Side-chain swaps in a minibinder designed against YmcA

The target was the cell fate regulator YmcA (YheA/YmcA/DUF963 family) from Alicyclobacillus, with the sequence: MSVIEKDTNRVLLLAKADAIAAAIAGSEEAKSFWQARAKMERHVEAQKLFDELKRKTNALLTLKDRLGEKHEKYQRMKAETDALWDRLADIPVALQYKAAQDELNGLLQEVTLIMLARLREQLPVERGPRQCGSGGCSSGGCGGSCGGH

The starting design was a minibinder of 93 residues: SVNIDVIARALEIFSFLLYMSNITFFEDNYDLKIYVLKTMIAIADKMSKEEAEVAKKAKSYLEKIIKDNDDLSDDIRKLLDKAIKKLDKIINS

Folding the sequences together gives this model.
Amino acid sequence: MSVIEKDTNRVLLLAKADAIAAAIAGSEEAKSFWQARAKMERHVEAQKLFDELKRKTNALLTLKDRLGEKHEKYQRMKAETDALWDRLADIPVALQYKAAQDELNGLLQEVTLIMLARLREQLPVERGPRQCGSGGCSSGGCGGSCGGH
Amino acid sequence: SVNIDVIARALEIFSFLLYMSNITFFEDNYDLKIYVLKTMIAIADKMSKEEAEVAKKAKSYLEKIIKDNDDLSDDIRKLLDKAIKKLDKIINS
């Protein structure tokens, strides 16, 4: 294989990476997300609510891993987090923002799963037992719990 | 045997996807993020200074995730730190 062929392949690979990024950035999901985020930036209460929800949701995952779902610290924080979700449902701009986030996140997950499927036979990568224990999709590529995000 | 040029581009794309996923931010794809980070670490283990430009771009995205999020789960933060350390080794080689 000549040096010219390697350089040509590198140029083609760069173009594919740029095309993926451009397709995501130009998608209806991304446009809707940025529009909804602009409305959120003008709504202080909604911003504060989402910041708190993000922190608590991430903290819940840590508490679940460390203490388990039956621990009183986890259950107390879960109840607080659920109450914040109820408040979000009462703020239309926040609800729109959450919906736009979910759509964009769905697109990102689909692209990520396609790329992982292309690579899995070439790279020895451990899947977490949490994801595959219930879904089996990674064991058969079925699309059970792995595809049910 | 493995075409590292193609695989290194996957690392850059994964770092972008992780960054975008964290600015949309709920942990509803936690297990996927773990799998992506482990995949990126495996790719980085095969990279050399020839892929330093890709490593620099990927590191930039991962550092933005850490900078923009003060509440990452312990497992995600540990994998991010590990990936960044491996990317630094490539950049500085």
């Amino acid at each position: 294989m000549s040096v010219i062929e390697k350089d040509t392949n590198r140029v083609l690979l760069l173009a594919k990476a740029d095309a993926i990024a451009a397709a995501i950035a130009g998608s209806e999901e991304a446009k809707s997300f940025w529009q909804a985020r602009a409305k959120m930036e003008r709504h202080v209460e909604a911003q504060k609510l989402f910041d708190e929800l993000k922190r608590k949701t991430n903290a819940l995952l840590t508490l679940k891993d460390r203490l388990g779902e039956k621990h009183e610290k986890y259950q107390r924080m879960k109840a607080e987090t659920d109450a914040l979700w109820d408040r979000l449902a009462d703020i239309p701009v926040a609800l729109q923002y959450k919906a736009a986030q979910d759509e964009l996140n769905g697109l990102l997950q689909e692209v990520t799963l396609i790329m992982l499927a292309r690579l899995r036979e070439q790279l020895p990568v451990e899947r977490g037992p949490r994801q595959c224990g219930s879904g089996g999709c990674s064991s058969g590529g079925c699309g059970g719990s792995c595809g049910g995000h | 045997s493995v075409n590292i040029d193609v695989i290194a581009r996957a690392l850059e794309i994964f770092s972008f996807l992780l960054y975008m996923s964290n600015i949309t931010f709920f942990e509803d794809n936690y297990d996927l993020k773990i799998y992506v980070l482990k995949t990126m670490i495996a790719i980085a283990d095969k990279m050399s200074k020839e892929e330093a430009e890709v490593a620099k771009k990927a590191k930039s995205y991962l550092e933005k995730i850490i900078k923009d999020n003060d509440d990452l789960s312990d497992d995600i933060r540990k994998l991010l730190d590990k990936a960044i350390k491996k990317l630094d080794k490539i950049i500085n080689s």

All structures and binding outcomes described here were predicted computationally, and none was measured in an experiment.

The first design carried Phe14→Ile + Leu17→Val, and the predicted call was worse binding. In the binder's first helix, Phe14 had rested against the target's Met115, Leu116 and Leu119, and Leu17 against its Thr112. After the swaps, the binder could not be placed reliably on the target. Both new side chains are smaller and branch next to the backbone, which may have loosened the packing or strained the helix, but neither swap could be blamed alone. The starting design remained the current lead.

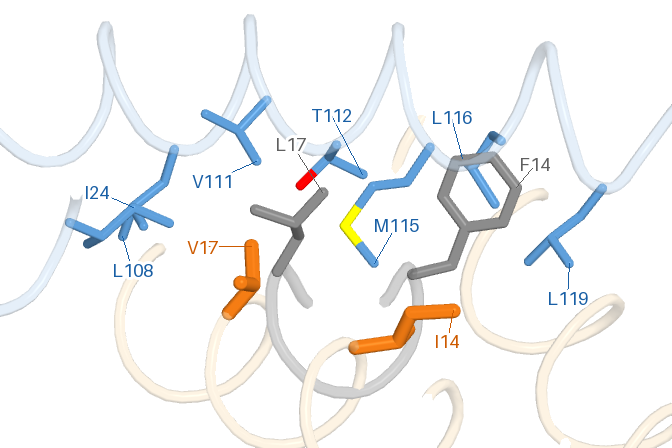
Phe14→Ile + Leu17→Val, with old side chains in gray, new ones in orange and target residues, including Thr112, Met115, Leu116 and Leu119, in blue. In every panel, a dashed line is a polar contact in that particular model; the description keeps to bonds found in a majority of the models.

The modelled outcome of Asp31→Leu + Asn69→Ala was a less stable complex. Asp31, in the binder's second helix, had only grazed the target's Gln131, while Asn69, in a binder loop, had formed a hydrogen bond with the target's Lys54. No trustworthy arrangement emerged for the new complex, so the contacts could not show which swap did the harm. Both were dropped.

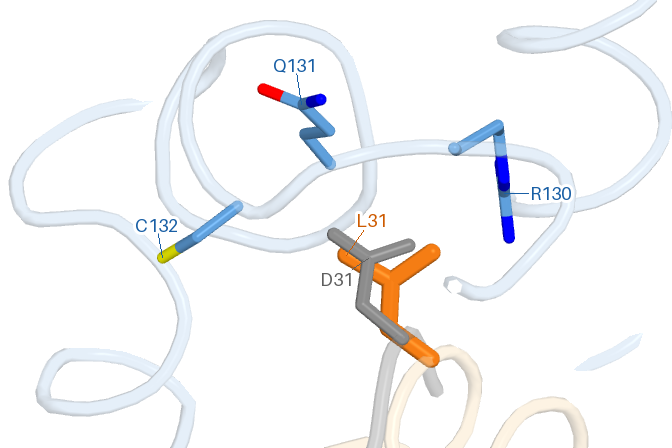
Asp31→Leu beside the target's Arg130, Gln131 and Cys132.

Leu32→Trp was predicted to disfavor complex formation. Leu32, in the second helix, had nestled against the target's Gln109, Thr112 and Leu113, whereas the tryptophan variant had no well-defined binding mode. The bulky indole ring probably did not fit a space that suited leucine, and leucine was kept.

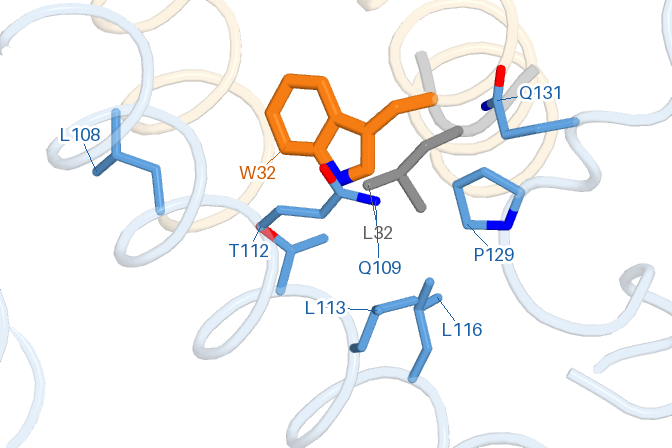
Leu32→Trp among the target's Leu108, Gln109, Thr112, Leu113 and Leu116.

The binder was next modified through Lys38→Ser, and its predicted affinity held about steady. From the second helix, the lysine had merely brushed the target's Val125 and Glu126, and the serine made no lasting contact. The positive charge apparently gained little from the nearby glutamate. The current lead was unchanged.

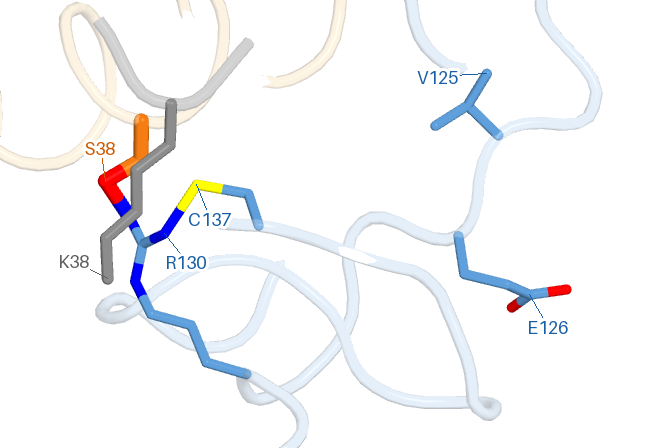
Lys38→Ser with the target's Val125, Glu126 and Arg130.

Against the target, Thr24→Tyr made for a worse binder in the prediction. Thr24, at the end of the first helix, had fitted against the target's Phe33, Gln101 and Leu104. With tyrosine there, the binder's position became uncertain, perhaps because the site was too confined for an aromatic ring. The swap was discarded.

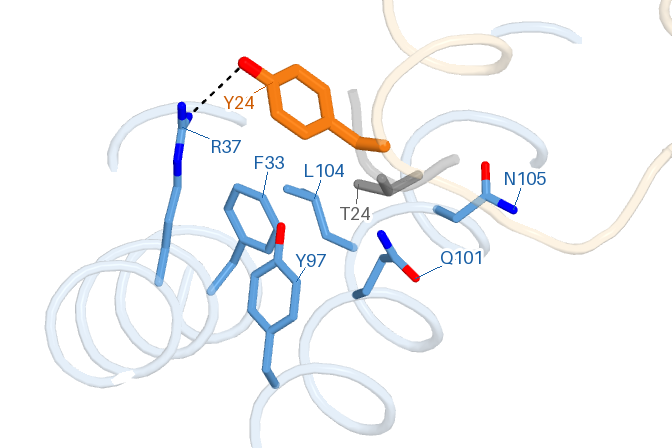
Thr24→Tyr among the target's Phe33, Gln101, Leu104 and Asn105.

For Phe25→Glu, the computed call was no real difference. This binder loop residue lay against the target's Lys54 both before and after the swap, but the glutamate also came near the like charge of the target's Asp51. Attraction to the lysine and repulsion from the aspartate may have roughly cancelled. The current lead kept Phe25.

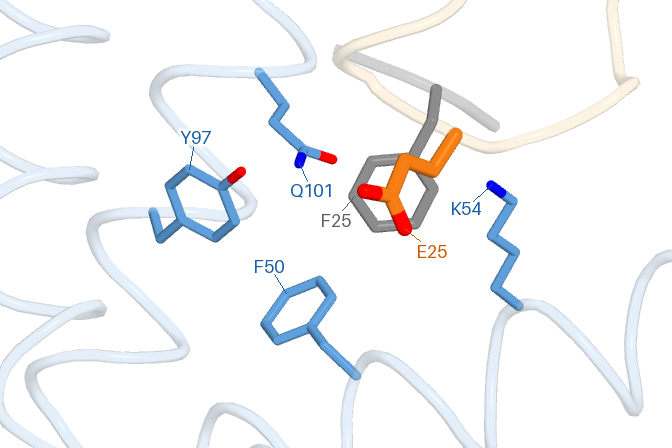
Phe25→Glu with the target's Phe50, Lys54, Tyr97 and Gln101.

The expected outcome of Ser21→Asn was a destabilized complex. Ser21, in the first helix, had touched the target's Asn105 and Leu108 only lightly, yet the asparagine variant could not be positioned with any certainty. Such faint contacts did not explain the result, although the gap may have had room only for a small side chain. Serine stayed.

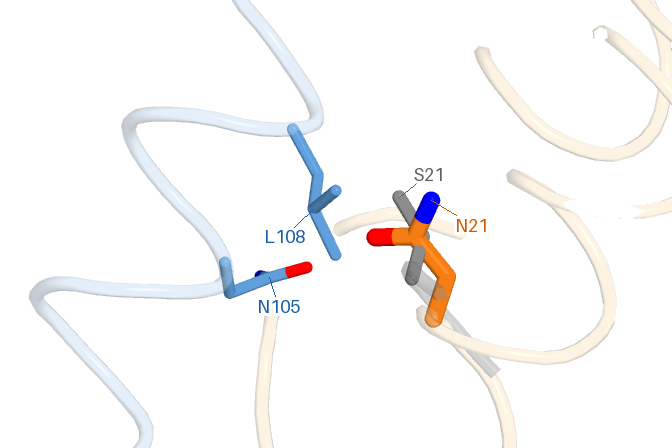
Ser21→Asn beside the target's Asn105 and Leu108.

Arg9→Ala + Asn69→Ser was predicted to favor complex formation by a large margin. Arg9, in the first helix, had no stable partner on the target, whereas Ala9 settled against the target's Leu13. Ser69 gave up the hydrogen bond to the target's Lys54, so that bond appeared dispensable, and its loss was unlikely to be the whole explanation for the earlier design containing Asn69→Ala. Elsewhere, the binder's Asp5 gained packing and a salt bridge with the target's Arg10, and the binder's Met20 reached the target's Leu104. Removing a long, positive side chain near Arg10 may have let the helix sit closer, but the two swaps were not tested separately. Both were carried forward in what became the current lead.

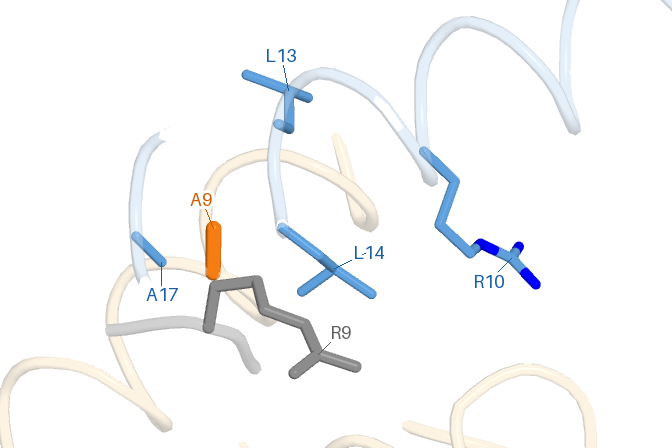
Arg9→Ala with the target's Arg10, Leu13, Leu14 and Ala17.

When the binder was modified through Val6→Leu + Ala10→Gly, its computed affinity stayed about level. In the first helix, position 6 traded a faint contact with the target's Leu13 for packing against its Gln122, while position 10 lost a light touch on the target's Met115 and Leu119. A gain from leucine could have offset a cost from glycine, which tends to weaken helices, or both effects could have been small. Neither swap was retained.

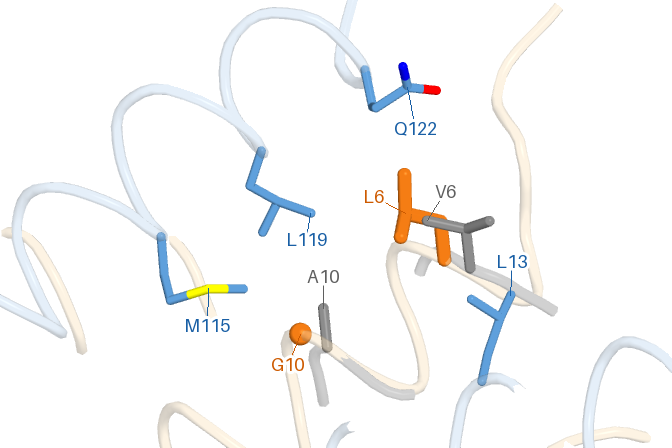
Val6→Leu + Ala10→Gly with the target's Leu13, Met115, Leu119 and Gln122.

Glu12→Ser made for an essentially unchanged binder in the model. Glu12, in the first helix, had sat near the negative charge of the target's Asp18, while serine just reached the target's Ala17. The binder's Ile43 gained contact with the target's Leu119, but its Met20 and Phe26 lost contact with the target's Leu104 and Lys98, respectively. Any relief from repulsion may have been balanced by these losses, and the current lead stood.

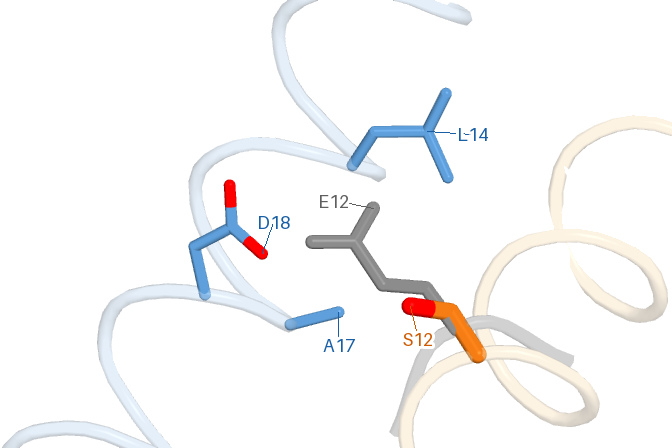
Glu12→Ser beside the target's Leu14, Ala17 and Asp18.

For Ile13→Leu, the predicted call was better binding. Ile13, midway along the first helix, had contacted the target's Ala17 and Met115. Leucine kept Met115 and met the target's Ile20 and Ala21 in place of Ala17. The two side chains are the same size, but leucine branches farther from the backbone, which probably suited both the helix and this hydrophobic patch. The gain came although the binder's Leu17 lost its packing with the target's Thr112, and the binder's Lys57 its salt bridge with the target's Asp18. This design became the current lead.

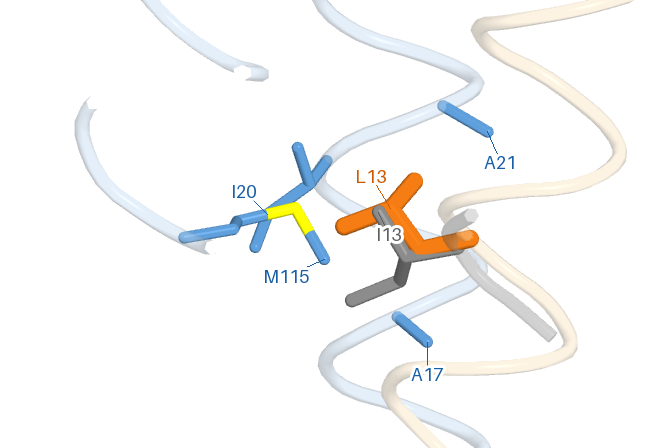
Ile13→Leu among the target's Ala17, Ile20, Ala21 and Met115.

The computed outcome of Asn22→Asp was a complex of much the same stability. Neither side chain at this first-helix position engaged the target consistently, which may be why the added charge mattered little. The binder's Thr24 and Phe25 lost their packing with the target's Gln101 at no evident cost. The swap was not adopted.

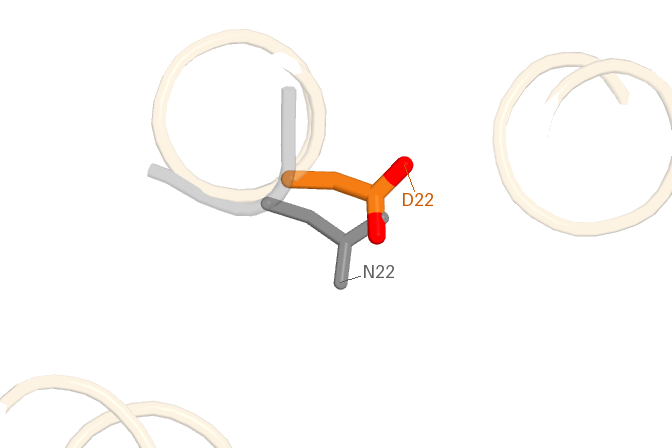
Asn22→Asp, with no target residue near enough to be drawn.

Phe14→Leu likely favored complex formation, according to the prediction. The phenylalanine had spanned the target's Met115, Leu116 and Leu119, whereas leucine retained only Met115, and the binder's Thr24 lost its packing with the target's Gln101. The contacts therefore did not explain the gain, though a smaller, more flexible side chain may have seated the first helix more easily. Isoleucine at this position had been part of a poorer design, which could have reflected either its branching or the accompanying Leu17→Val. Leu14 joined the current lead.

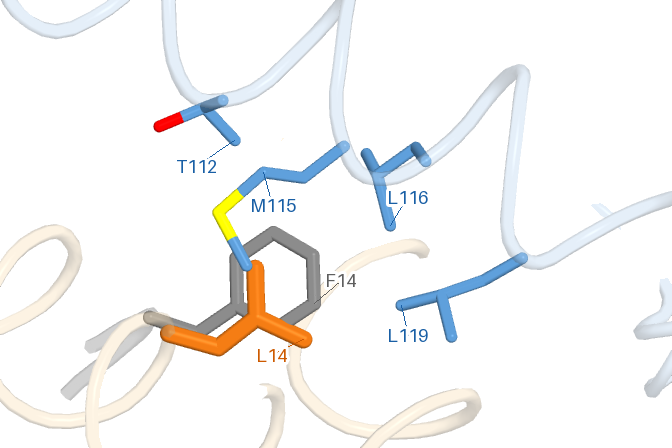
Phe14→Leu with the target's Thr112, Met115, Leu116 and Leu119.

The binder was then modified through Phe26→Ser, and its predicted affinity hardly moved. In the loop after the first helix, Phe26 had lain among the target's Phe50, Leu53, Lys54, Thr57, Trp85 and Lys98, with a backbone hydrogen bond to its Asn58. Serine instead lay against the target's Asn105, and the binder's Thr24 lost a backbone hydrogen bond to the target's Gln101. The loop may have compensated by rearranging, since its Phe25 gained contact with the target's Thr57 and its Glu27 formed a salt bridge with the target's Lys98. Phe26 was kept.

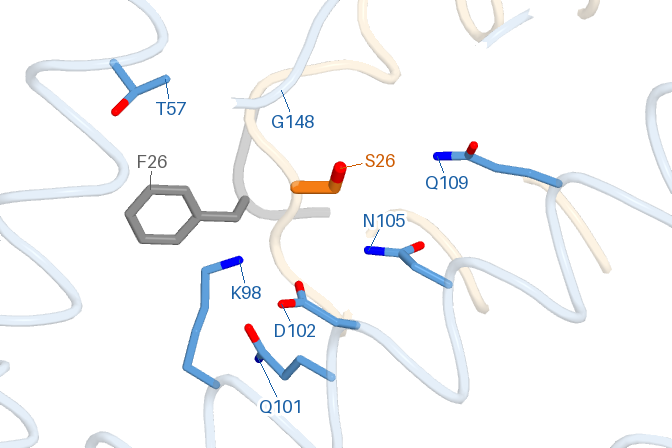
Phe26→Ser with the target's Thr57, Lys98, Gln101 and Asn105.

Against the target, Ile7→Leu + Phe26→Ser made for a binder predicted to be about equal to the current lead. Ile7, in the first helix, had leaned on the target's Leu123, whereas leucine only skimmed that residue and the target's Leu119. Ser26 again met the target's Asn105, with the same shifts at the binder's Thr24 and Phe25. The binder's Glu51 gained contact with the target's Arg10, and its Val6 lost contact with the target's Leu13. These exchanges appeared to balance, and neither swap was taken up.

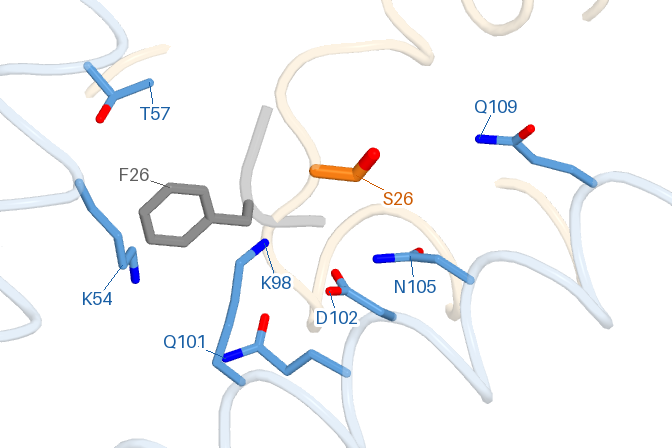
Phe26→Ser with the target's Lys54, Thr57, Lys98 and Asn105.

For Tyr30→Asp, the modelled call was no appreciable difference. Tyr30, at the beginning of the second helix, had contacted the target's Leu61 and Asp65 in the starting design, but it had no persistent contact in the current lead, and neither did the aspartate. There was presumably little to lose, and the swap was left out.

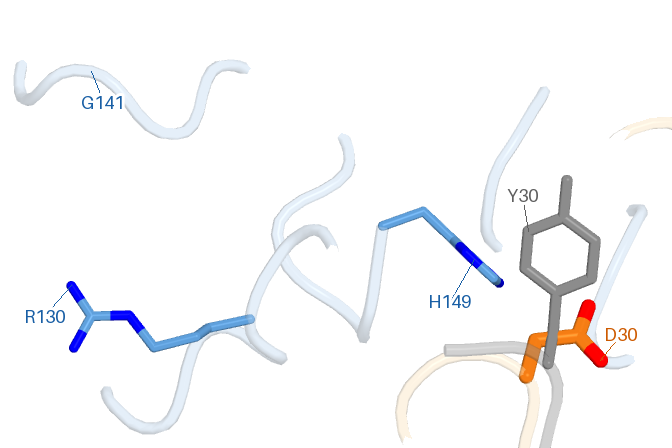
Tyr30→Asp with the target's Arg130, Gly141 and His149.

The best design of the series carried Arg9→Ala + Ile13→Leu + Phe14→Leu + Asn69→Ser. It had a confidently modelled interface and was predicted to bind far better than the starting design. Its sequence was: SVNIDVIAAALELLSFLLYMSNITFFEDNYDLKIYVLKTMIAIADKMSKEEAEVAKKAKSYLEKIIKDSDDLSDDIRKLLDKAIKKLDKIINS

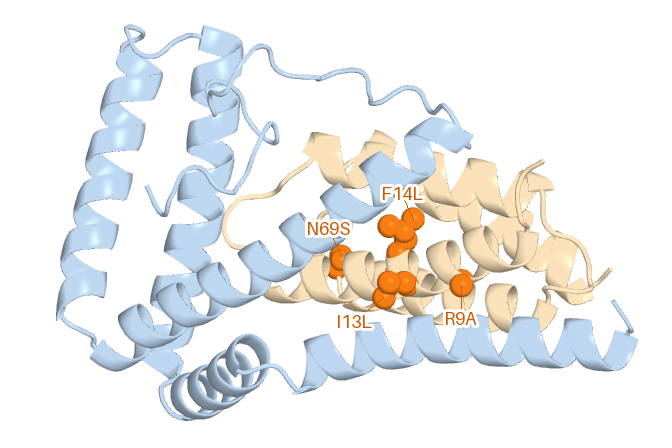
The whole final complex, with the target in pale blue, the binder in pale orange and side chains that differ from the start as orange spheres.

Overall, the predictions favored a binder whose first helix laid a hydrophobic face along the target's helices. Leu13, Leu14, Phe16, Leu17 and Met20 covered the target's Ile20, Ala21, Ile24, Leu108, Val111, Thr112 and Met115, with leucine preferred at binder positions 13 and 14. In the second helix, Leu32, Tyr35, Thr39 and Ile43 extended the packing over the target's Leu113, Leu116 and Leu123. At the edge, the binder's acidic Asp5, Glu50 and Glu51 paired with the target's Arg10.

The predictions also favored compact side chains at binder positions 21 and 24, and alanine at 9 together with serine at 69. They tolerated the swaps tried at binder positions 12, 22, 25, 26, 30 and 38, even the removal of the extensively packed Phe26 ring. They argued against added bulk at Ser21, Thr24 or Leu32, and against the pairs Phe14→Ile + Leu17→Val and Asp31→Leu + Asn69→Ala.